# Tuning an antibody against a Pseudomonas MarR regulator

The target is a MarR-family transcriptional regulator from Pseudomonas. The site spans two helical stretches, rich in charged side chains, and neighbouring strands and loops.

Target sequence: MEAFFFGYQAFTAKADEMLERRGLSRVHQRIVFFIGRYPDLSVKELLDRLGVSKQALNMPLRQLTEMGLVQGVASPTDKRKRLLCLTPDGTSLEESLRREQVKLLQKAFAQAGEAAVDGWMAVNRALGDSRQA

Starting antibody Fv: VH: EVQLQESGPSLVKPSQTLSLTCSVTGDSSNTKFFSWIRKFPGNKLEYMGYIYNNEGTYYHPSLKSRISITRDTSKNQYYLQLNSVTTEDTATYYCASALLEVWGAGTTVTVSS VL: DIVLTQSPATLSVTPGDSVSLSCRASQSIDEELHWYQQKSHESPRLLIKYADDLESGIPSRFSGSGSGTDFTLSINSVETEDFGMYFCQQAWTAPYTFGGGTKLEIK

Computed backbone of the complex, before any changes:
């Protein structure tokens, strides 16, 4: 239990600092991650992937839009439908956060060895699947 | 890999509209937006703006009243239009992919009477 | 706008020398600083993303460092094909801005 807790703190520490300097939090990171990963994502689809209520999404999404990190545009096939995309600012932020977390993992993987990485992946897949009922 | 090629006139008169085309070839499936950048005499680079695949745009505030960036998805082409040009718009114009990872060859435009 | 100040404006060296090029930002941009090379009559070529991530296909003699306001591009053992202009670019916030460039030339 302790190792998982301290591993998670280490994993998030640099990203949390980077987010704080922009006045953002982990919820904003999750939003930009999914918008960047899934092009042409509607607000409804974003809610489904985040697994949060509309109320929990409204303020963070508005903040990202006002800061120029996210934008909504009309769907080319249905102009009443708004699709979300990252701006170049939002893309740069998402990539910079992710690269710091990847660098930490790569260093830990190199230290732990290939068998440990395979085990870590298997454990995390098992945990993730138990949430998907 | 994506490849970019600019085309358009090399000479434009003051007060006219500058129109350039960026033709995109190769594998652009992972590229979500395209940018226009220009390089002035004296090696000064200016980011002009971008357009997303879904036609969302951004324009540099100093150009916002005169610039338009558009696309034609069927031709895989992106367009720059700059209205009411002056001699100060003389530059080499580039299109670039995403966060400026890949640049076109550039096209030099002179604005002169 | 975020101003990027590159120094020196010109750096004259002999092939085999190791050099450092400076880029200073007018405000903190964390690590959101990219480096480009531009040779005569060519388009800019991305060398380094996010201050220190070497772009694929770029020789390992290139490296970057820095965070916040002070950034450095280093070339270990300059080769003849390295001469040209070098630009830094901030990706912190639009409008994105570029430094004035450093010309790397043969002594």
């Amino acid at each position: 239990m302790e190792a998982f807790f301290f591993g998670y703190q280490a994993f998030t520490a640099k990203a949390d600092e980077m987010l704080e300097r922009r006045g953002l939090s982990r919820v904003h990171q999750r939003i930009v991650f999914f918008i960047g990963r899934y092009p042409d994502l509607s607000v409804k689809e974003l809610l489904d992937r985040l697994g949060v209520s509309k109320q929990a999404l409204n303020m963070p999404l508005r903040q990202l839009t006002e800061m120029g990190l996210v934008q909504g545009v009309a769907s080319p096939t249905d102009k009443r439908k708004r699709l979300l995309c990252l701006t170049p600012d939002g893309t740069s932020l998402e990539e910079s956060l992710r690269r710091e977390q990847v660098k930490l993992l790569q260093k830990a993987f190199a230290q732990a060895g290939e068998a440990a990485v395979d085990g870590w992946m298997a454990v995390n897949r098992a945990l993730g699947d138990s949430r998907q009922a | 890999e994506v490849q970019l090629q600019e085309s358009g006139p090399s000479l434009v008169k003051p007060s006219q509209t500058l129109s350039l085309t960026c033709s995109v070839t190769g594998d652009s499936s992972n590229t979500k937006f395209f940018s226009w950048i220009r390089k002035f005499p004296g090696n000064k680079l200016e980011y002009m703006g971008y357009i997303y695949n879904n036609e969302g745009t951004y324009y540099h505030p100093s150009l916002k009243s005169r610039i338009s960036i558009t696309r034609d998805t069927s031709k895989n082409q992106y367009y720059l239009q700059l209205n009411s040009v002056t001699t100060e718009d003389t530059a080499t114009y580039y299109c670039a992919s995403a966060l400026l990872e890949v640049w076109g060859a550039g096209t030099t435009v002179t604005v002169s009477s | 706008d975020i101003v990027l100040t590159q120094s020196p404006a010109t750096l004259s060296v002999t092939p085999g020398d190791s050099v450092s090029l400076s880029c200073r930002a007018s405000q903190s941009i964390d690590e959101e600083l990219h480096w480009y090379q531009q040779k005569s009559h060519e388009s800019p070529r991305l060398l380094i993303k996010y201050a220190d991530d070497l772009e694929s296909g770029i020789p390992s003699r290139f490296s970057g460092s820095g965070s916040g306001t002070d950034f450095t591009l280093s070339i270990n053992s300059v080769e003849t094909e390295d001469f040209g202009m070098y630009f830094c670019q901030q990706a912190w916030t639009a409008p994105y801005t570029f430094g004035g460039g450093t010309k790397l030339e043969i002594k």

Each chain is numbered sequentially. Binder residues carry VH or VL, and all others belong to the target. Every structure and binding change here is computed, not observed. Each variant is compared with its parent, the best design so far.

## 1. VL Asp53→Glu

VL Asp53, in CDR-L2, rests against Arg99 and forms a salt bridge with it. Does glutamate strengthen or weaken binding?

Prediction: Neither; binding stays about the same, and the parent stays. The salt bridge survives, probably because the charge does, while a few contacts shift elsewhere.

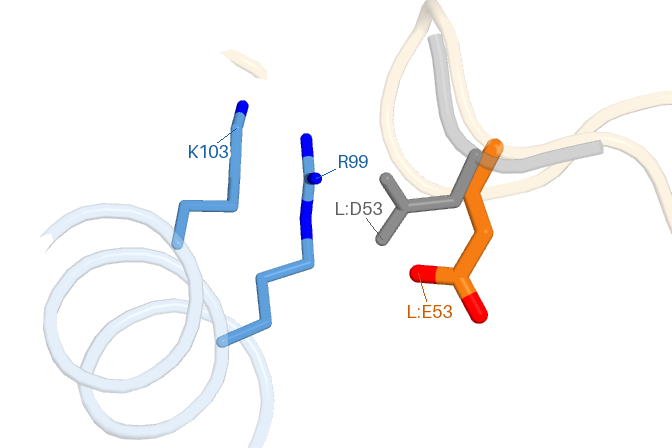
VL Asp53→Glu beside Arg99 and Lys103, with the old side chain gray, the new one orange and target residues blue. Dashes in these pictures mark polar contacts in a single prediction; the text follows the consensus of the predictions, so the two can differ.

## 2. VL Ala94→Phe

The backbone of VL Ala94, in CDR-L3, hydrogen-bonds to Asp89. Would phenylalanine be an upgrade?

Prediction: No, a large downgrade, and it is dropped. No reliable structure emerges, but a bulky ring may crowd this close approach.

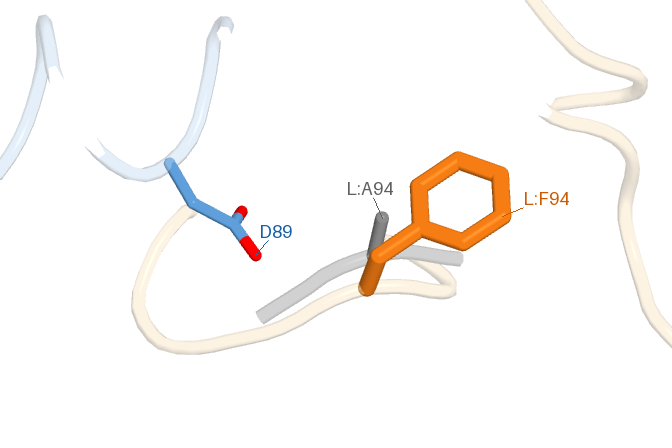
VL Ala94→Phe beside Asp89.

## 3. VH Leu99→Ile and VL Asp53→Ala

VH Leu99, in CDR-H3, lies against Pro88, Thr91 and Ser92, while VL Asp53 pairs with Arg99. Is this variant a stronger binder than the parent?

Prediction: No, far weaker, so the parent stays. Its placement is uncertain; altered branching, the lost charge or both could be responsible.

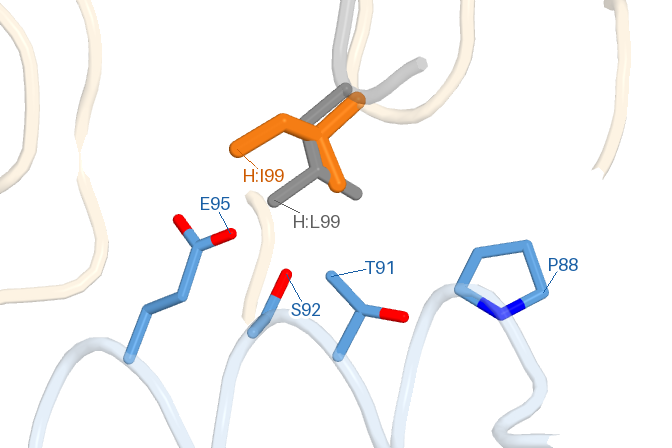
VH Leu99→Ile near Pro88, Thr91 and Ser92.

## 4. VH Tyr50→Leu

VH Tyr50, in CDR-H2, hydrogen-bonds to Gln71 and covers Thr87 and Pro88. Does leucine make the binder stickier?

Prediction: No, much less sticky, and tyrosine stays. The modelled complex is unreliable, but leucine lacks both the hydroxyl and the flat ring, and either might matter.

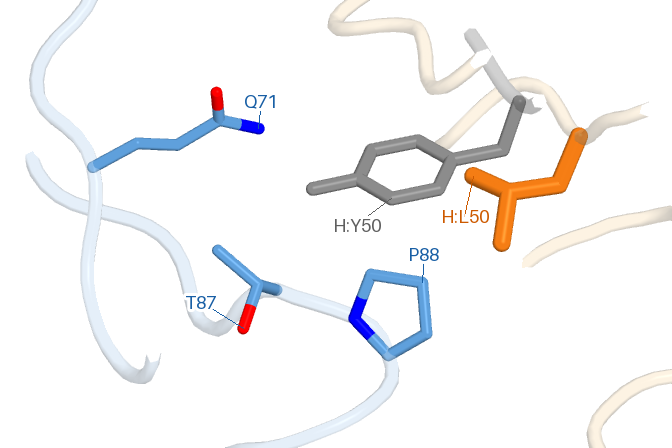
VH Tyr50→Leu near Gln71, Thr87 and Pro88.

## 5. VH Tyr52→Arg with VL Glu31→Gln, Asp52→Phe and Tyr96→Glu

VH Tyr52 touches Cys85, and VL Glu31 grazes Lys14 and Arg99. VL Asp52 pairs with Arg99 and Lys103, while VL Tyr96 meets Pro88 and hydrogen-bonds to Asp89. Do these mutations improve binding?

Prediction: No, they make it far worse and are discarded. The new contacts are unknown, though lost salt bridges and an acid near Asp89 are plausible costs.

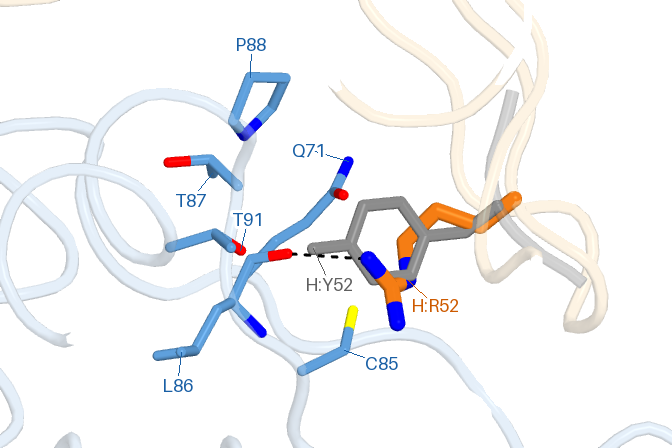
VH Tyr52→Arg with Gln71, Cys85 and Pro88.

## 6. VH Lys32→Asn

VH Lys32, in CDR-H1, hydrogen-bonds to the backbone of Gly36. What is asparagine likely to do to binding?

Prediction: Likely nothing, so lysine stays. Asparagine only brushes Pro39, suggesting that the lost bond contributes little.

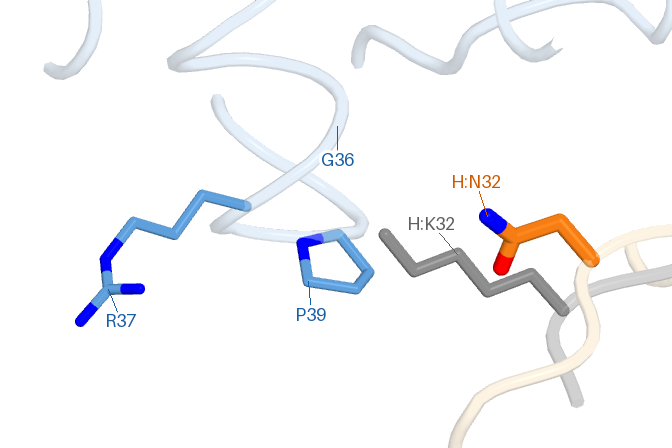
VH Lys32→Asn near Gly36, Arg37 and Pro39.

## 7. VH Phe33→Leu, Tyr52→Phe, Thr57→Ile and Leu99→Thr

VH Phe33 and VH Leu99 both press on Pro88 and Thr91. VH Tyr52 touches Cys85, and VH Thr57 skims Gln71. Does this set strengthen or weaken binding?

Prediction: It weakens binding greatly and is dropped. With no dependable structure, thinner packing around Pro88 is only a possible cause.

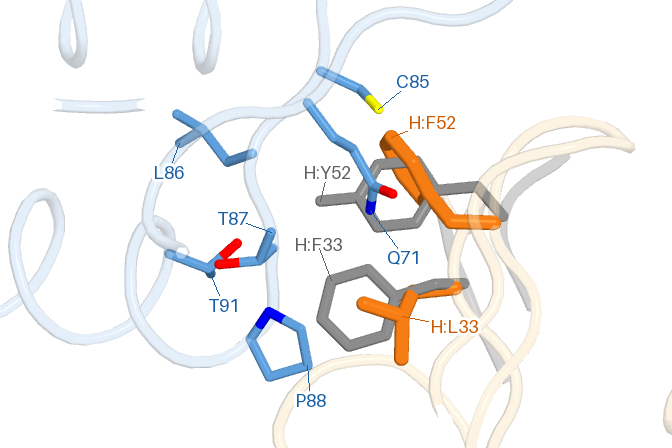
VH Tyr52→Phe and VH Phe33→Leu near Cys85, Pro88 and Thr91.

## 8. VH Phe33→Leu

Suppose only VH Phe33, the CDR-H1 ring against Pro88 and Thr91, becomes leucine. Is that an upgrade?

Prediction: No, a steep downgrade, and the parent stays. The binder cannot be placed with confidence. Aromatic faces stack well on proline, so the ring may be what counts, and its loss could suffice to explain the previous variant.

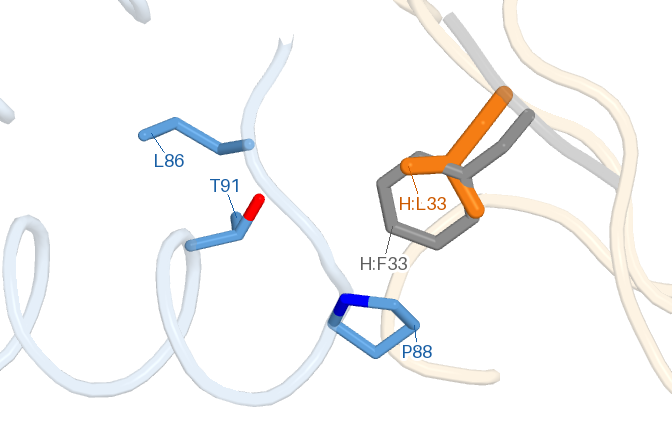
VH Phe33→Leu near Leu86, Pro88 and Thr91.

## 9. VL Asp53→Glu, Ala91→Gly, Thr93→Val and Tyr96→Phe

VL Asp53 pairs with Arg99, and VL Ala91 grazes Asp89 and Ser92. VL Thr93 and VL Tyr96 both hydrogen-bond to Asp89. Is this variant stronger than the parent?

Prediction: No, far weaker, and it is set aside. Its geometry is unresolved, but removing both hydroxyls may leave Asp89 short of partners.

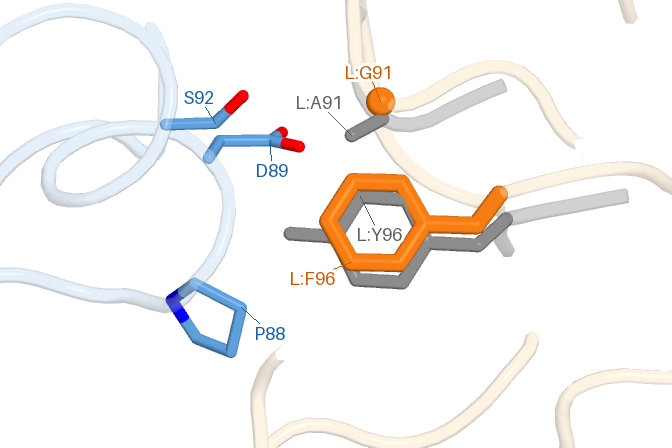
VL Tyr96→Phe and VL Ala91→Gly near Pro88, Asp89 and Ser92.

## 10. VH Asn54→Asp, Gly56→Leu and Leu99→Glu with VL Glu32→Tyr

VH Asn54 touches Val73, VH Gly56 skims Gln71 and Val73, and VH Leu99 covers the Pro88 patch. VL Glu32 pairs with Arg22 and hydrogen-bonds to Ser96. Is the variant stickier?

Prediction: No, far less sticky, so the parent stays. No trustworthy arrangement emerges, and burying a charge near Pro88 is one of several suspects.

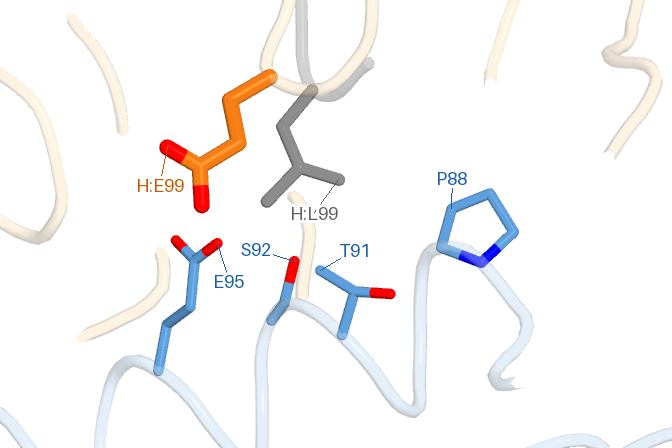
VH Leu99→Glu, laid onto the earlier design's pose, near Pro88, Thr91, Ser92 and Glu95.

## 11. VL Thr93→Ser

VL Thr93, in CDR-L3, hydrogen-bonds to Asp89. Does serine help the binder stick better?

Prediction: No, binding stays roughly where it is, and threonine remains. Serine hardly reaches Asp89, so this particular bond seems dispensable.

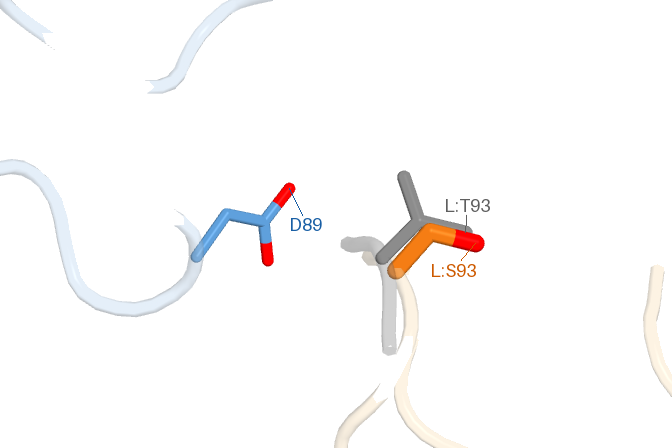
VL Thr93→Ser beside Asp89.

## 12. VH Gly56→Asn

VH Gly56, in CDR-H2, makes only glancing contact with the strand residues Gln71 and Val73. What is asparagine likely to do to binding?

Prediction: Likely enhance it, and this variant becomes the parent. The new amide lies against Gln71 and hydrogen-bonds to it, probably engaging a partner that glycine, lacking a side chain, leaves largely unused.

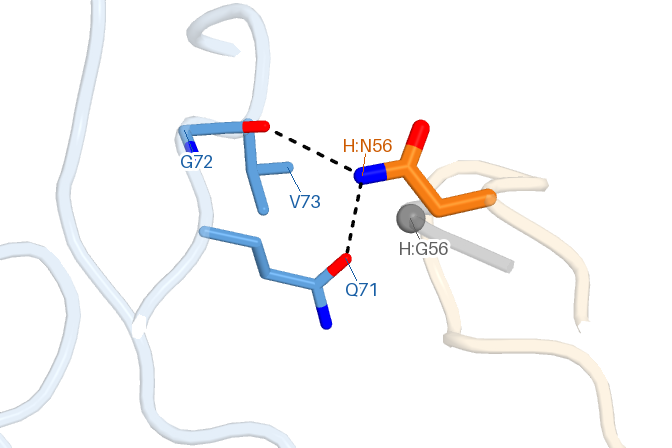
VH Gly56→Asn near Gln71, Gly72 and Val73.

## 13. VH Phe33→Tyr and VL Ala91→Leu

In this parent, VH Phe33 rests on Thr87 and Pro88, and VL Ala91 grazes Ser92. Does the pair strengthen or weaken binding?

Prediction: It strengthens binding, and both mutations carry forward. Tyrosine keeps the ring contacts and adds hydrogen bonds to Gln71 and the Leu86 backbone, while leucine only brushes Asp89 and Ser92. Elsewhere, VH Lys32 and VH Tyr52 engage Asp40, and VH Asn54 leaves Val73. The added hydroxyl is a plausible contributor, but neither mutation is tested alone.

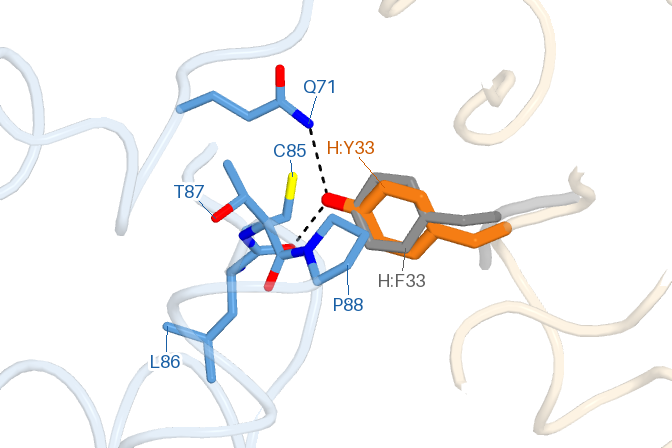
VH Phe33→Tyr near Gln71, Leu86, Thr87 and Pro88.

## 14. VH Tyr52→Asn

VH Tyr52, in CDR-H2, now hydrogen-bonds to Asp40 and covers Val73 and Cys85. Would asparagine be an upgrade?

Prediction: No, a downgrade, so tyrosine stays. Asparagine trades those contacts for a bond to Gln71. VH Asn54 regains Val73, but VH Lys32 loses its salt bridge to Asp40. A small amide seems a poor substitute for a ring on this nonpolar patch.

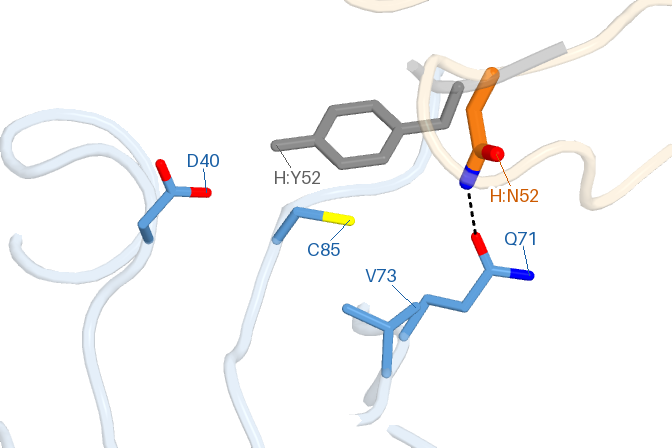
VH Tyr52→Asn near Asp40, Gln71, Val73 and Cys85.

## 15. VL Glu32→Asn, Asp53→Glu, Trp92→Tyr and Tyr96→Trp

VL Glu32 pairs with Arg22 and hydrogen-bonds to Ser92, while VL Asp53 now scarcely reaches Arg99. VL Trp92 lies against Arg22, and VL Tyr96 contacts Pro88 and Asp89. Is this variant stronger than the parent?

Prediction: Yes, stronger, and it becomes the parent. VL Asn32 gives up the salt bridge but hydrogen-bonds to Ser92 and Ser96, and the longer VL Glu53 pairs with Arg99. VL Tyr92 keeps the packing and backbone bond to Arg22, while VL Trp96 still touches Pro88 and bonds to Asp89. Other contacts shift too. The amide may suit the serines, though no single mutation can be credited.

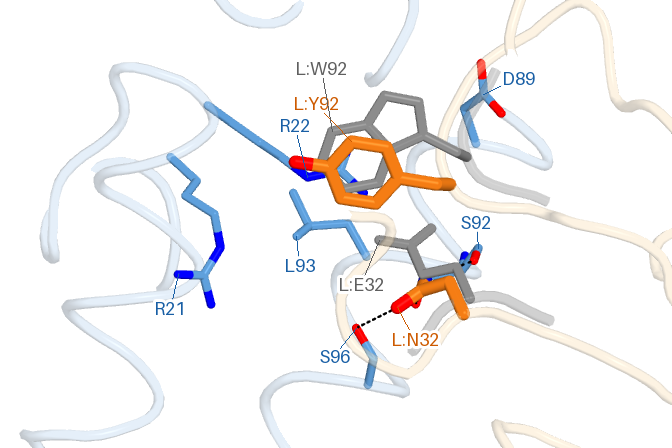
VL Glu32→Asn and VL Trp92→Tyr near Arg22, Ser92 and Ser96.

## 16. VL Glu31→Ile

VL Glu31, in CDR-L1, now sits against Glu100. Does isoleucine make the binder stickier?

Prediction: Yes, stickier, and it is kept. Isoleucine nestles against Ser96 and Glu100, probably relieving repulsion between two acids while preserving close packing.

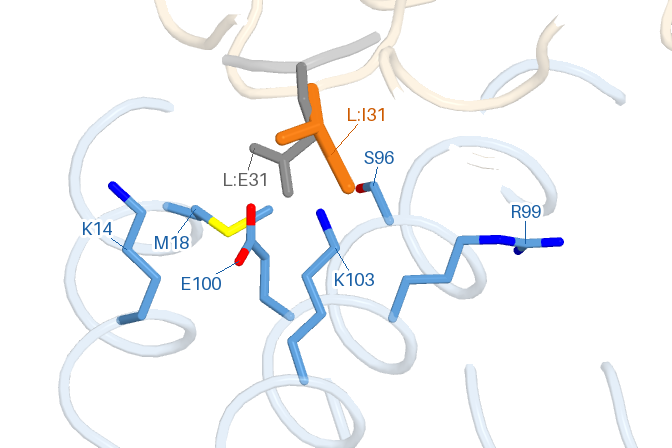
VL Glu31→Ile near Ser96, Arg99 and Glu100.

## The best design and what the target favors

Variant 16 is the best overall and is predicted to bind far better than the start. It carries VH Phe33→Tyr and Gly56→Asn, with VL Glu31→Ile, Glu32→Asn, Asp53→Glu, Ala91→Leu, Trp92→Tyr and Tyr96→Trp.

Final sequence: VH: EVQLQESGPSLVKPSQTLSLTCSVTGDSSNTKYFSWIRKFPGNKLEYMGYIYNNENTYYHPSLKSRISITRDTSKNQYYLQLNSVTTEDTATYYCASALLEVWGAGTTVTVSS VL: DIVLTQSPATLSVTPGDSVSLSCRASQSIDINLHWYQQKSHESPRLLIKYADELESGIPSRFSGSGSGTDFTLSINSVETEDFGMYFCQQLYTAPWTFGGGTKLEIK

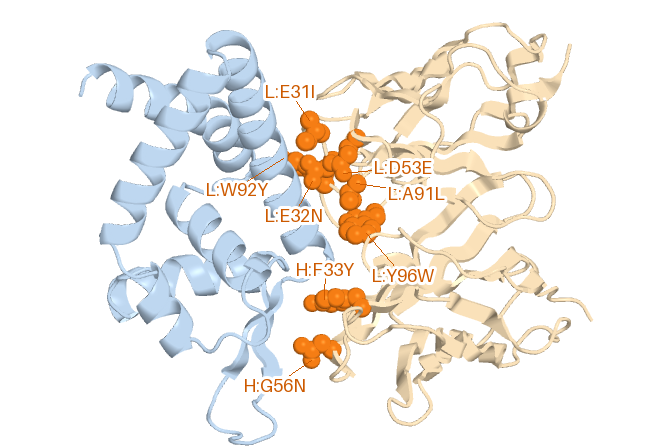
The final complex, with the target pale blue, the binder pale orange and side chains that differ from the start as orange spheres.

The predictions favor surrounding Pro88 with rings at VH 33, VH 50 and VL 96, plus leucine at VH 99. They also favor tyrosine at VH 52 over Val73 and Cys85. Around this core, hydrogen bonds suit the polar surface: VH Tyr33 and VH Asn56 serve Gln71, VL Trp96 and the VL Ala94 backbone serve Asp89, and VL Asn32 serves Ser92 and Ser96.

Charge preferences appear local. Acids at VL 52 and VL 53 complement Lys103 and Arg99, whereas VL 31, beside Glu100, fares better with a nonpolar side chain. The predictions disfavor leucine at VH 33 or VH 50, a small amide at VH 52, and a bulky ring at VL 94.